# Designing a binder around an arginine-rich corner

An arginine with a tyrosine just before it and a second arginine just after it: that short run gives this target its most distinctive corner. It adds positive charge and an aromatic ring to a site that is otherwise largely small and oily. The target is hydrogenase-4 component A from Moorellales, possibly just one domain of it. The binder is an 86-residue helical miniprotein.

Every structure and every outcome below is computed; nothing was measured in a lab.

Target sequence: MGKIVVTPENCTGCKACMMVCSLVHEKAASYRRSRIRIKKNEEIEEATPVVCQQCDEAPCMDVCPVEAIRRNEKNEVLLFSDECTGCQLCIEACPYDAIFFDAEKGAAFKCDLCGGEPACVTMCKLPRAIRYES

Starting binder: SLQRLEDLAARVIDENAEVMANISDLDYEEVYDVAEEVRDDMLENYSEDEIRAMYYEVSGDPEEPFSLDAFILAILFYVYYMRRQQ

Backbone model:
């Protein structure tokens, strides 16, 4: 039942959350491997965290032909990249554009809430642009 | 090179264990003071160009934008977070 709540007006656009996410999951300081992204609108100088919203009706799960996207015992929607065949239907189905593709692995990936203690939230506690509600 | 950054951050975390132990309830400014200590120690041992090179080595992407402050914060919180998972 936990999810990450975003408050874009508090976001400074620093992108440290993206780096901590990729370091925790991949041991890489890579924005492309991050499961949270900072989307900048340069016309109005706004930055918005983009991350899985743990939808009640999960379109990504509905469209996955190999059931690589499913709920765990905590009712969290998870994507198992090792079972993913790379069709990318879930990426197209996500209304928040919060599912990404790893070309080297040929698989999709998304936020997994870090098992209930999101590292990006721990990092962003002073601005509070990213919060965890359970 | 990631290991060297991890070791430096870990030492600073150990020197500030009380502050880091209470991070969830904290005056977050004290945690940013720890991050500034990591930054200062890195700049005593490495030039900004050397730290940028480490960043690109860890990122694996030569076009990745570099921000020193964001990288320092990310390393500090990554090391802190990973230690709590053990």
């Amino acid at each position: 039942m936990g999810k990450i709540v975003v408050t874009p007006e508090n976001c400074t656009g620093c992108k440290a959350c993206m780096m901590v996410c990729s370091l925790v999951h991949e041991k890489a300081a890579s924005y492309r491997r991050s499961r949270i992204r900072i989307k900048k609108n340069e016309e109005i100088e706004e930055a918005t965290p983009v991350v899985c919203q743990q939808c009640d009706e999960a379109p990504c799960m509905d469209v996955c032909p190999v059931e690589a996207i499913r709920r765990n015992e905590k009712n969290e929607v998870l994507l198992f990249s090792d079972e993913c065949t790379g069709c990318q239907l879930c990426i197209e189905a996500c209304p928040y554009d919060a599912i990404f593709f790893d070309a080297e692995k040929g698989a999709a990936f998304k936020c997994d809430l870090c098992g209930g203690e999101p590292a990006c939230v721990t990092m962003c506690k002073l601005p509070r642009a990213i919060r965890y509600e359970s | 090179s990631l290991q060297r950054l991890e070791d430096l951050a870990a030492r600073v975390i150990d020197e500030n264990a009380e502050v880091m132990a209470n991070i969830s309830d904290l005056d977050y400014e004290e945690v940013y003071d720890v991050a500034e200590e990591v930054r200062d120690d890195m700049l005593e041992n490495y030039s900004e160009d050397e730290i940028r090179a480490m960043y690109y080595e860890v990122s694996g992407d030569p076009e990745e934008p570099f921000s020193l402050d964001a990288f320092i914060l990310a390393i500090l919180f990554y090391v802190y977070y990973m230690r709590r998972q053990q």

In target numbering, the corner is Y31, R32 and R33. Next to it lies the loop K27 to S30, and beyond that a helix presenting A16, M19, V20, L23 and V24. A third patch runs from E117 to L126. The starting binder reaches the corner with a loop holding D61, E64 and P65, and lays its last helix, helix 5, along the rest.

All mutations are in the binder. Each step is compared with the baseline, the best design so far.

## Step 1: L26A, S67N and A70P

Here L26A, S67N and A70P together are predicted to raise binding, so all three join the baseline. Positions 26 and 67 sit in loops and show no steady target contact before or after. Position 70, in helix 5, rests against the target's A16 both as alanine and as proline. The contacts therefore don't explain the gain, and nothing here says which mutation matters.

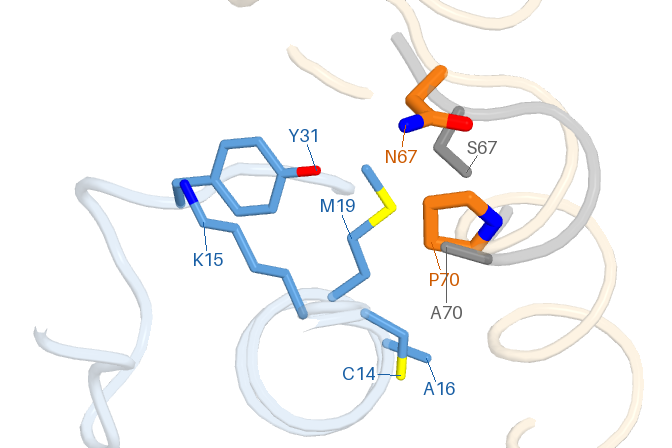
Binder mutations A70P and S67N, old side chains in gray and new ones in orange, near target residues C14, K15, A16, M19 and Y31 in blue. The close-ups each come from a single predicted structure, whose polar contacts are dashed; the discussion ignores those that don't recur across predictions.

## Step 2: Y55F and Y78A

On this prediction, Y55F with Y78A would make binding far weaker, and the baseline stands. Y55, in helix 4, leans on the target's M19, while Y78, in helix 5, covers L23 and V24. With both changed, the model gives no trustworthy bound arrangement, so there are no new contacts to read. Alanine is much smaller than tyrosine, which probably leaves L23 and V24 poorly covered, though Y55F may share the blame.

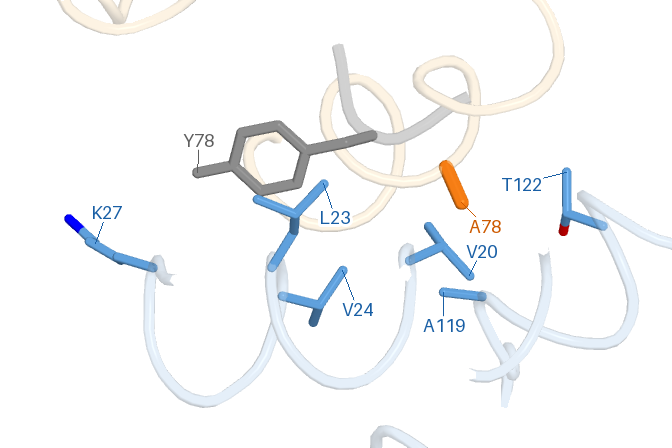
Binder mutation Y78A beside target residues L23 and V24, with V20, K27, A119 and T122 nearby.

## Step 3: Y32V and E64I

The pair Y32V and E64I is worth a look, because it is predicted to impair binding to the target by a wide margin. The baseline is unchanged. Y32, in helix 3, has no steady target contact to lose. E64, in the loop at the arginine corner, lies against the target's Y31. Isoleucine carries no charge, a likely handicap so close to R32. The bound pose is again unreliable, so that remains an inference.

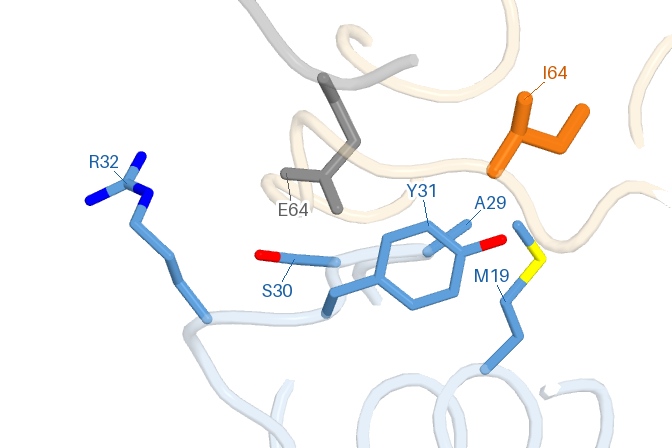
Binder mutation E64I, laid onto the earlier pose, near target residues Y31, R32, S30, A29 and M19.

## Step 4: Y32F and Y78F

Model output for Y32F plus Y78F: severely impaired predicted binding to the target. Neither is kept. Phenylalanine retains tyrosine's ring and loses only the hydroxyl, so these look like gentle changes. Y78 covers L23 and V24 in the baseline, and Y32 touches nothing steadily. No recorded contact depends on either hydroxyl, so the size of the drop goes unexplained, and the two mutations can't be separated.

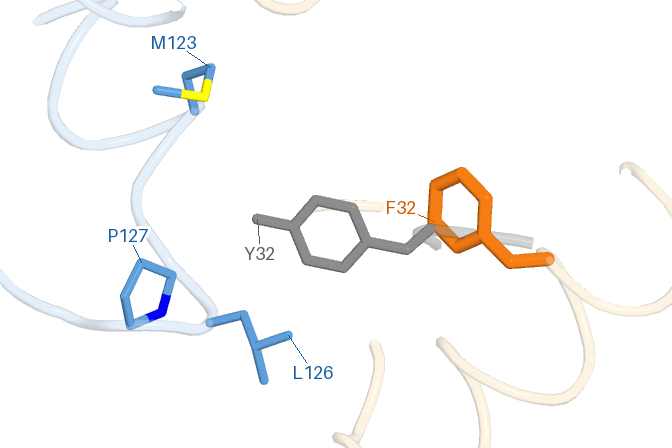
Binder mutation Y32F, laid onto the earlier pose, with target residues M123, L126 and P127.

## Step 5: L73A and R84Y

Here L73A and R84Y are predicted to lower binding sharply, leaving the baseline as it was. Both positions are in helix 5. L73 nestles against the target's A16 and M123, and R84 forms a salt bridge with E117. Tyrosine has no positive charge to offer E117, a plausible part of the loss. Alanine also gives up much of leucine's oily surface, and the model can't place the variant with confidence.

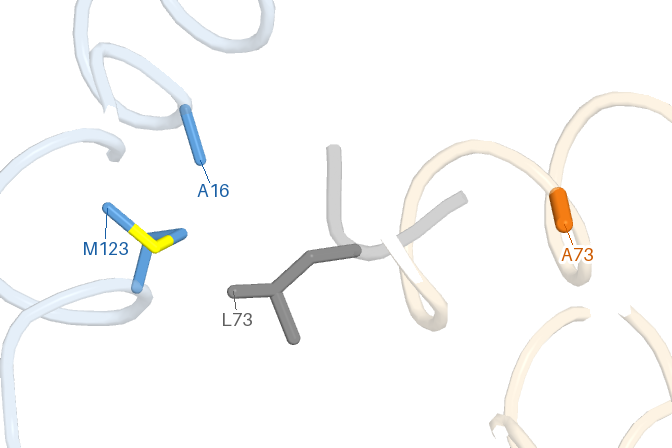
Binder mutation L73A, laid onto the earlier pose, facing target residues A16 and M123.

## Step 6: S59T, E64P and F71W

On this prediction, S59T, E64P and F71W would together make binding much weaker; none is carried forward. S59, at the end of helix 4, only grazes A28, A29, S30 and R33. E64 lies against Y31, and F71, in helix 5, against M19 and A29. Proline, like the isoleucine tried earlier at 64, removes the negative charge, which may hurt at this corner. With three changes and no dependable pose, the cause stays open.

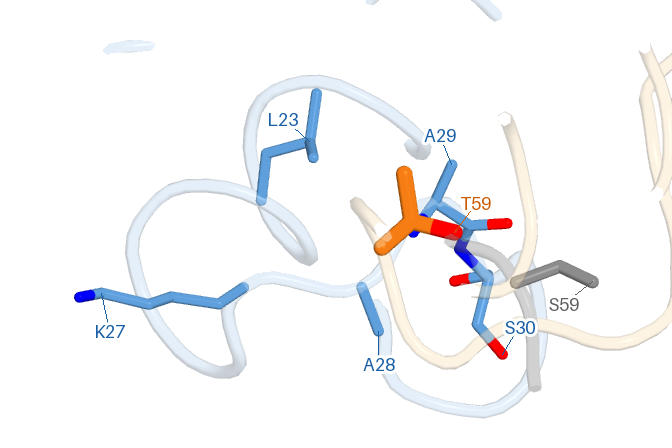
Binder mutation S59T, laid onto the earlier pose, near target residues A28, A29, S30, K27 and L23.

## Step 7: E64I and P70V

E64I with P70V is worth a look, because the pair is predicted to impair binding to the target severely. The baseline holds. E64I returns with a new partner, again swapping a charged side chain beside Y31 for an oily one. P70 sits against A16, and valine is also nonpolar, so polarity gives no reason to blame that change. The lost charge at 64 is the likelier problem, but the uncertain pose can't confirm it.

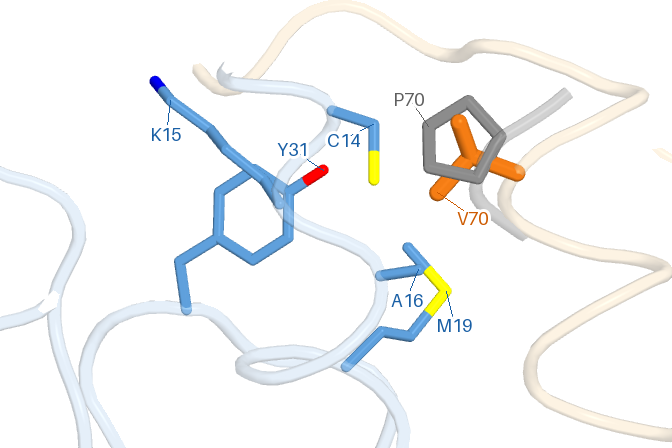
Binder mutation P70V near target residues A16, C14, K15, M19 and Y31.

## Step 8: Y32L and I75M

Model output for Y32L plus I75M: heavily impaired predicted binding to the target. The baseline remains. I75, in helix 5, rests on the target's L23, and methionine is oily too, though more flexible. Y32 still has no steady target contact in the baseline. With no reliable new pose, the contacts don't account for so large a fall.

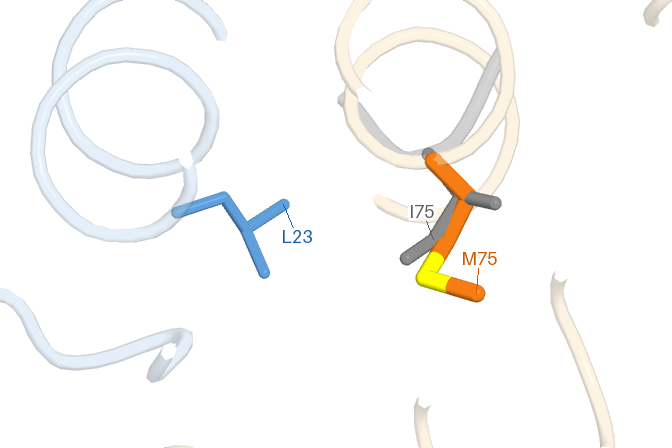
Binder mutation I75M beside target residue L23.

## Step 9: Y55K and R84Q

Here Y55K and R84Q are predicted to lower binding by a large amount, and neither is kept. Y55 gives up its contact with M19, R84 its salt bridge with E117, and neither replacement finds a steady partner. L73 also loses its hold on A16. Glutamine is neutral, so it can't restore the charge pairing with E117. Lysine, meanwhile, puts a charge where an aromatic ring met oily M19.

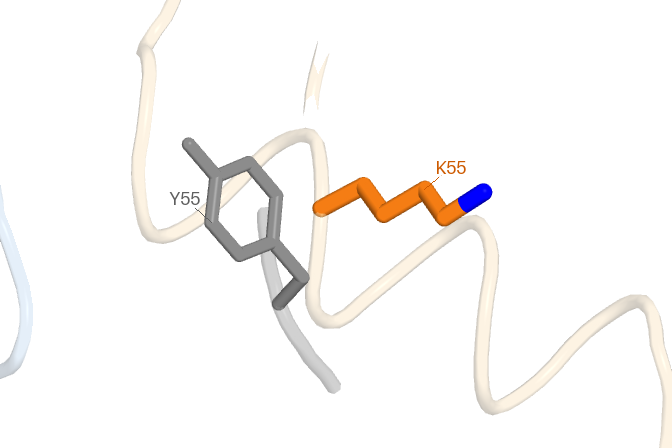
Binder mutation Y55K in its new pose, with the old binder laid over it and no target residue close enough to be drawn.

## Step 10: S24A and Y32L

On this prediction, S24A with Y32L would make binding far weaker, so the baseline stays put. Position 24, in a loop, grazes the target's K125 as serine and as alanine alike. Position 32 has no steady target contact either way. The recorded loss is elsewhere: L73 no longer rests against A16. That seems too little to explain the whole drop.

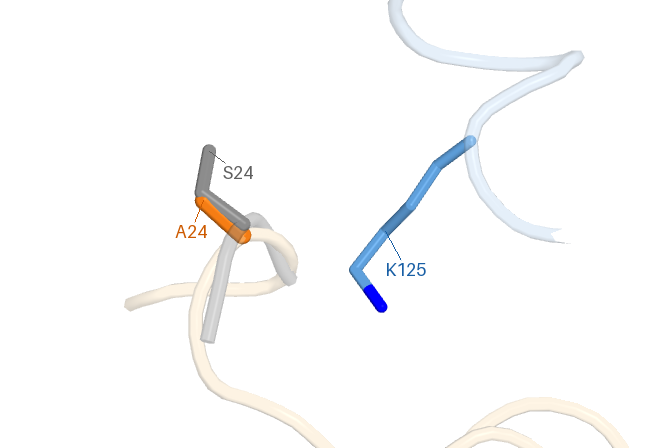
Binder mutation S24A near target residue K125.

## Step 11: F71M, A74S and Y81F

The trio F71M, A74S and Y81F is worth a look, because it is predicted to impair binding to the target drastically. The baseline is kept. All three positions are in helix 5. F71 meets M19 and A29, A74 meets M19 and V20, and Y81 touches V24, E117 and A119. Y81's side chain also hydrogen-bonds to the backbone of E117. Phenylalanine lacks the hydroxyl needed for that bond, a likely cost, though the pose is unreliable and the three changes are entangled.

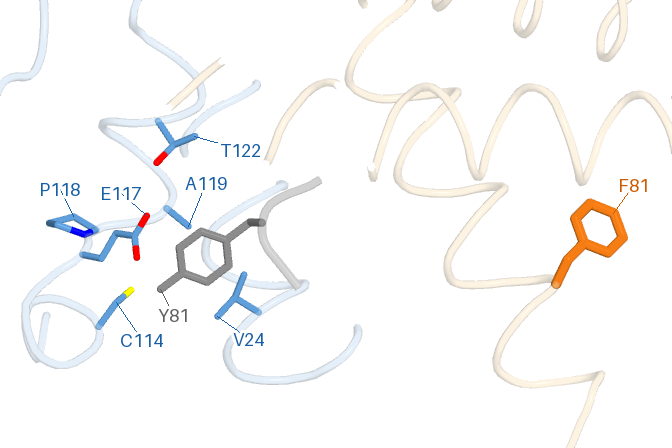
Binder mutation Y81F, laid onto the earlier pose, near target residues E117, V24, A119, C114, P118 and T122.

## Step 12: D27S and A74G

Model output for D27S plus A74G: improved predicted binding to the target. Both mutations enter the baseline. S27, in a loop, now brushes L126, where D27 had no steady contact. At position 74, glycine only skims A16, M19, V20 and L23. Around them, the backbone of S59 gains a hydrogen bond to R33, and E64 gains hydrogen bonds to S30 and to the backbone of R32. In exchange, P70 lets go of A16, F71 of M19 and F77 of T122. Glycine's small size may let the binder settle closer to the arginine corner, but D27S could contribute too.

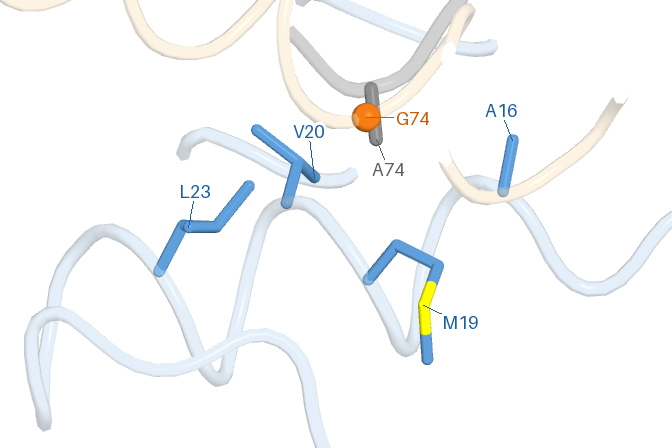
Binder mutation A74G near target residues A16, M19, V20 and L23.

## Step 13: A26L and Y28R

Here A26L and Y28R are predicted to lower binding steeply; the baseline is unchanged. A26L restores the starting loop residue, at a spot that now grazes the target's L126. Y28, in helix 3, sits squarely against L126. Arginine brings a charge to that oily leucine, a probable mismatch. The model has no dependable pose for the pair, so the leucine may matter as well.

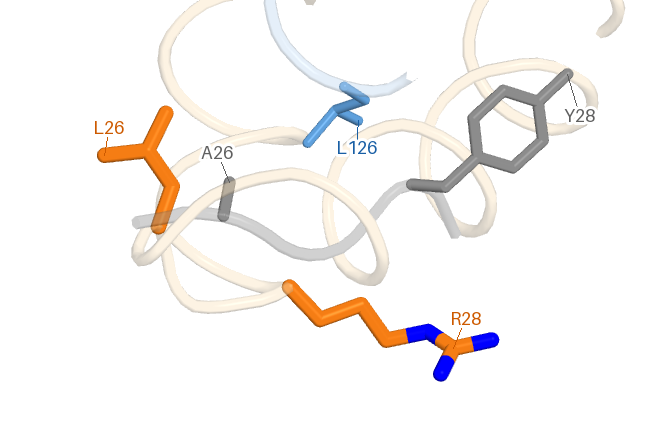
Binder mutations A26L and Y28R, laid onto the earlier pose, around target residue L126.

## Step 14: V58A, G74S and I75M

On this prediction, V58A, G74S and I75M would make binding much weaker, and all three are dropped. In helix 4, the smaller A58 merely skims A28 and A29, where V58 sat firmly on A28. S74 does gain a hydrogen bond to the backbone of A16 and contact with M19, while M75 grazes L23 just as I75 did. E64 picks up a salt bridge with K15 but loses its contacts with S30, and V31 leaves L126. New contacts evidently don't guarantee a better prediction.

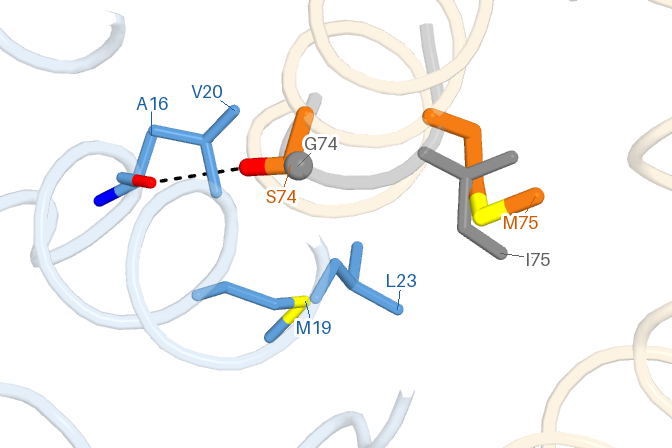
Binder mutations G74S and I75M near target residues A16, M19, V20 and L23.

## Step 15: I23N and Y78V

I23N with Y78V is worth a look, because the pair is predicted to impair binding to the target strongly. The baseline stays. I23, in a loop, only skims K125, whereas Y78 covers L23 and V24. Valine is oily but much smaller than tyrosine, so it probably covers less. No reliable pose emerges to test that, and I23N may contribute.

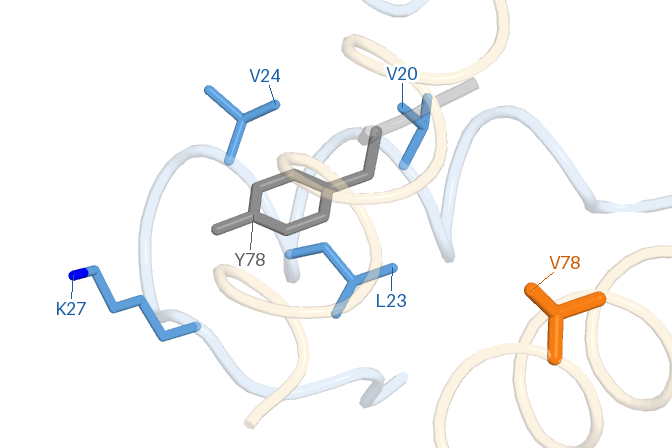
Binder mutation Y78V, laid onto the earlier pose, near target residues L23, V24, V20 and K27.

## Step 16: V58P and D61N

Model output for V58P plus D61N: profoundly impaired predicted binding to the target. Neither is adopted. V58 rests on A28, and D61, in the loop after helix 4, holds R32 through a salt bridge. Asparagine is close to aspartate in size but neutral, so losing the charge pairing with R32 is a likely cost. The proline can't be ruled out, as the model settles on no credible pose.

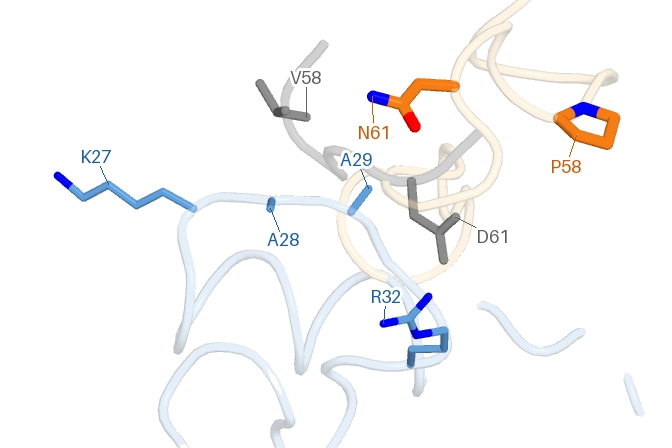
Binder mutations V58P and D61N, laid onto the earlier pose, near target residues A28, R32, K27 and A29.

## Step 17: I23V, S59T and Y81M

Here I23V, S59T and Y81M are predicted to lower binding greatly, so the baseline holds. The backbone of V23 gains a hydrogen bond to K125. But T59 loses the backbone hydrogen bond to R33, and M81 gives up V24, E117 and A119 for T122 alone. Methionine, like phenylalanine, has no hydroxyl to reach the backbone of E117, which probably hurts. V31 also leaves L126, and E64 loses contact with S30 and the backbone of R32. Gains at V58, P70 and F77 don't offset this in the prediction.

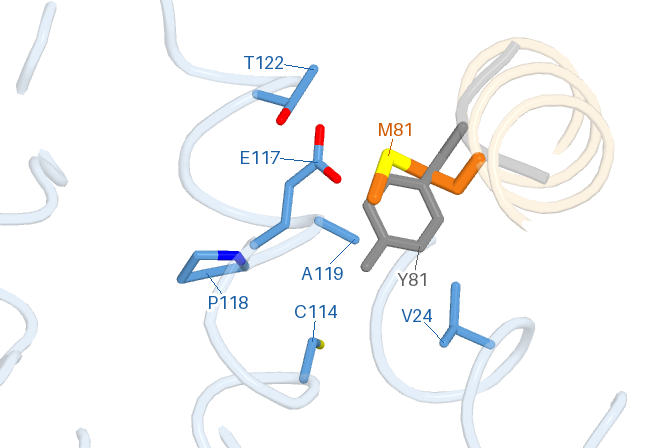
Binder mutation Y81M near target residues E117, V24, A119, T122, C114 and P118.

## Step 18: Y55I, G60E and R84Q

On this prediction, Y55I, G60E and R84Q would make binding weaker, a plain drop, and none is kept. I55 still rests on A29, and E60 skims Y31 and R32. Q84 has no steady contact, since its neutral side chain can't pair with E117 as R84 does. The whole pose also shifts: D61 loses its salt bridge with R32, S59 its bond to R33, and E64 its bond to S30. E64 turns to K15 instead, and P70 rests there too.

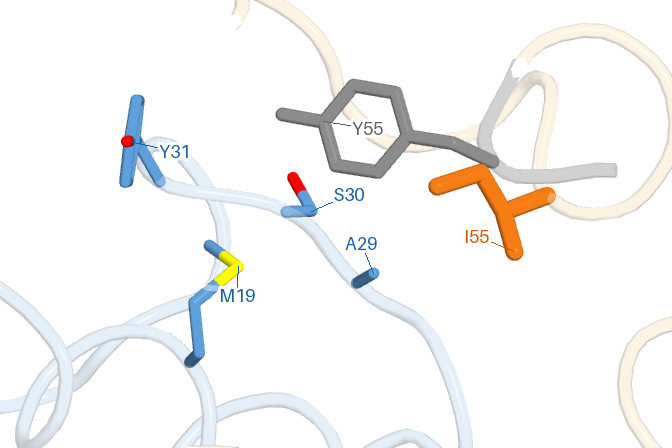
Binder mutation Y55I near target residues A29, M19, S30 and Y31.

## Step 19: N67I and F77I

N67I with F77I is worth a look, because the pair is predicted to impair binding to the target badly. Neither is carried forward. N67, in the loop before helix 5, hydrogen-bonds to Y31, and F77 rests on M123. Isoleucine's side chain can't hydrogen-bond, so the link to Y31 is probably lost. F77I also removes an aromatic ring, and without a trustworthy pose the two effects stay mixed.

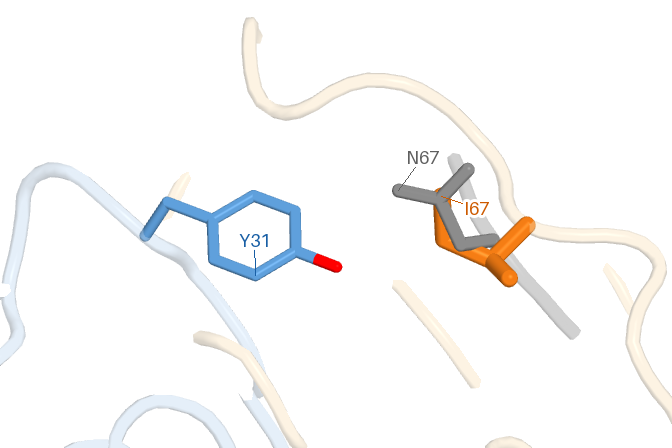
Binder mutation N67I, laid onto the earlier pose, facing target residue Y31.

## The best design

The overall best is the design from step 12, carrying L26A, D27S, S67N, A70P and A74G. Its binding is predicted to be far better than the starting binder's, with a confidently modelled interface.

Final binder: SLQRLEDLAARVIDENAEVMANISDASYEEVYDVAEEVRDDMLENYSEDEIRAMYYEVSGDPEEPFNLDPFILGILFYVYYMRRQQ

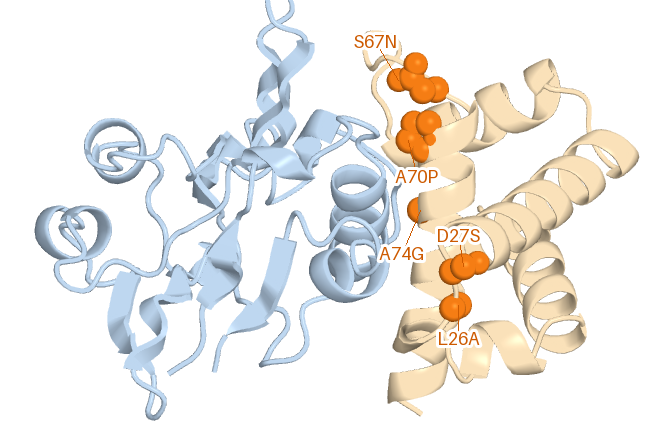
The whole final complex, with the target in pale blue, the binder in pale orange and the side chains that differ from the start as orange spheres.

## What this target wants from a binder

Every step combined at least two mutations, so these lessons describe patterns, not proven causes.

At the arginine corner, the predictions favor negative charge and hydrogen bonding. In the best design, D61 and E64 both form salt bridges with R32, and N67 bonds to Y31. Neutral replacements at 61 and 64, and isoleucine at 67, all appear in designs predicted to be far worse.

At the opposite end, E117 calls for a positive charge at 84 and a tyrosine at 81. Every combination that removed either was predicted to be weaker.

Along the target's oily helix, the predictions favor keeping Y78 over L23 and V24, and L73 against A16. Alanine, phenylalanine and valine at 78 all came in far weaker combinations. F71 and F77 belong to the same oily surface, and their replacements fared no better. Position 74 seems to prefer something tiny: glycine came with a gain, serine with large losses.

Y55 and V58 cover A29 and A28, while Y28 and V31 cover L126. Here the predictions favor oily or aromatic side chains and give no support to a charge at 28 or 55.

Y32 is a caution. It has no steady target contact in the baseline, yet every combination that changed it was predicted to be far weaker. A residue that looks idle at the interface isn't necessarily free to change.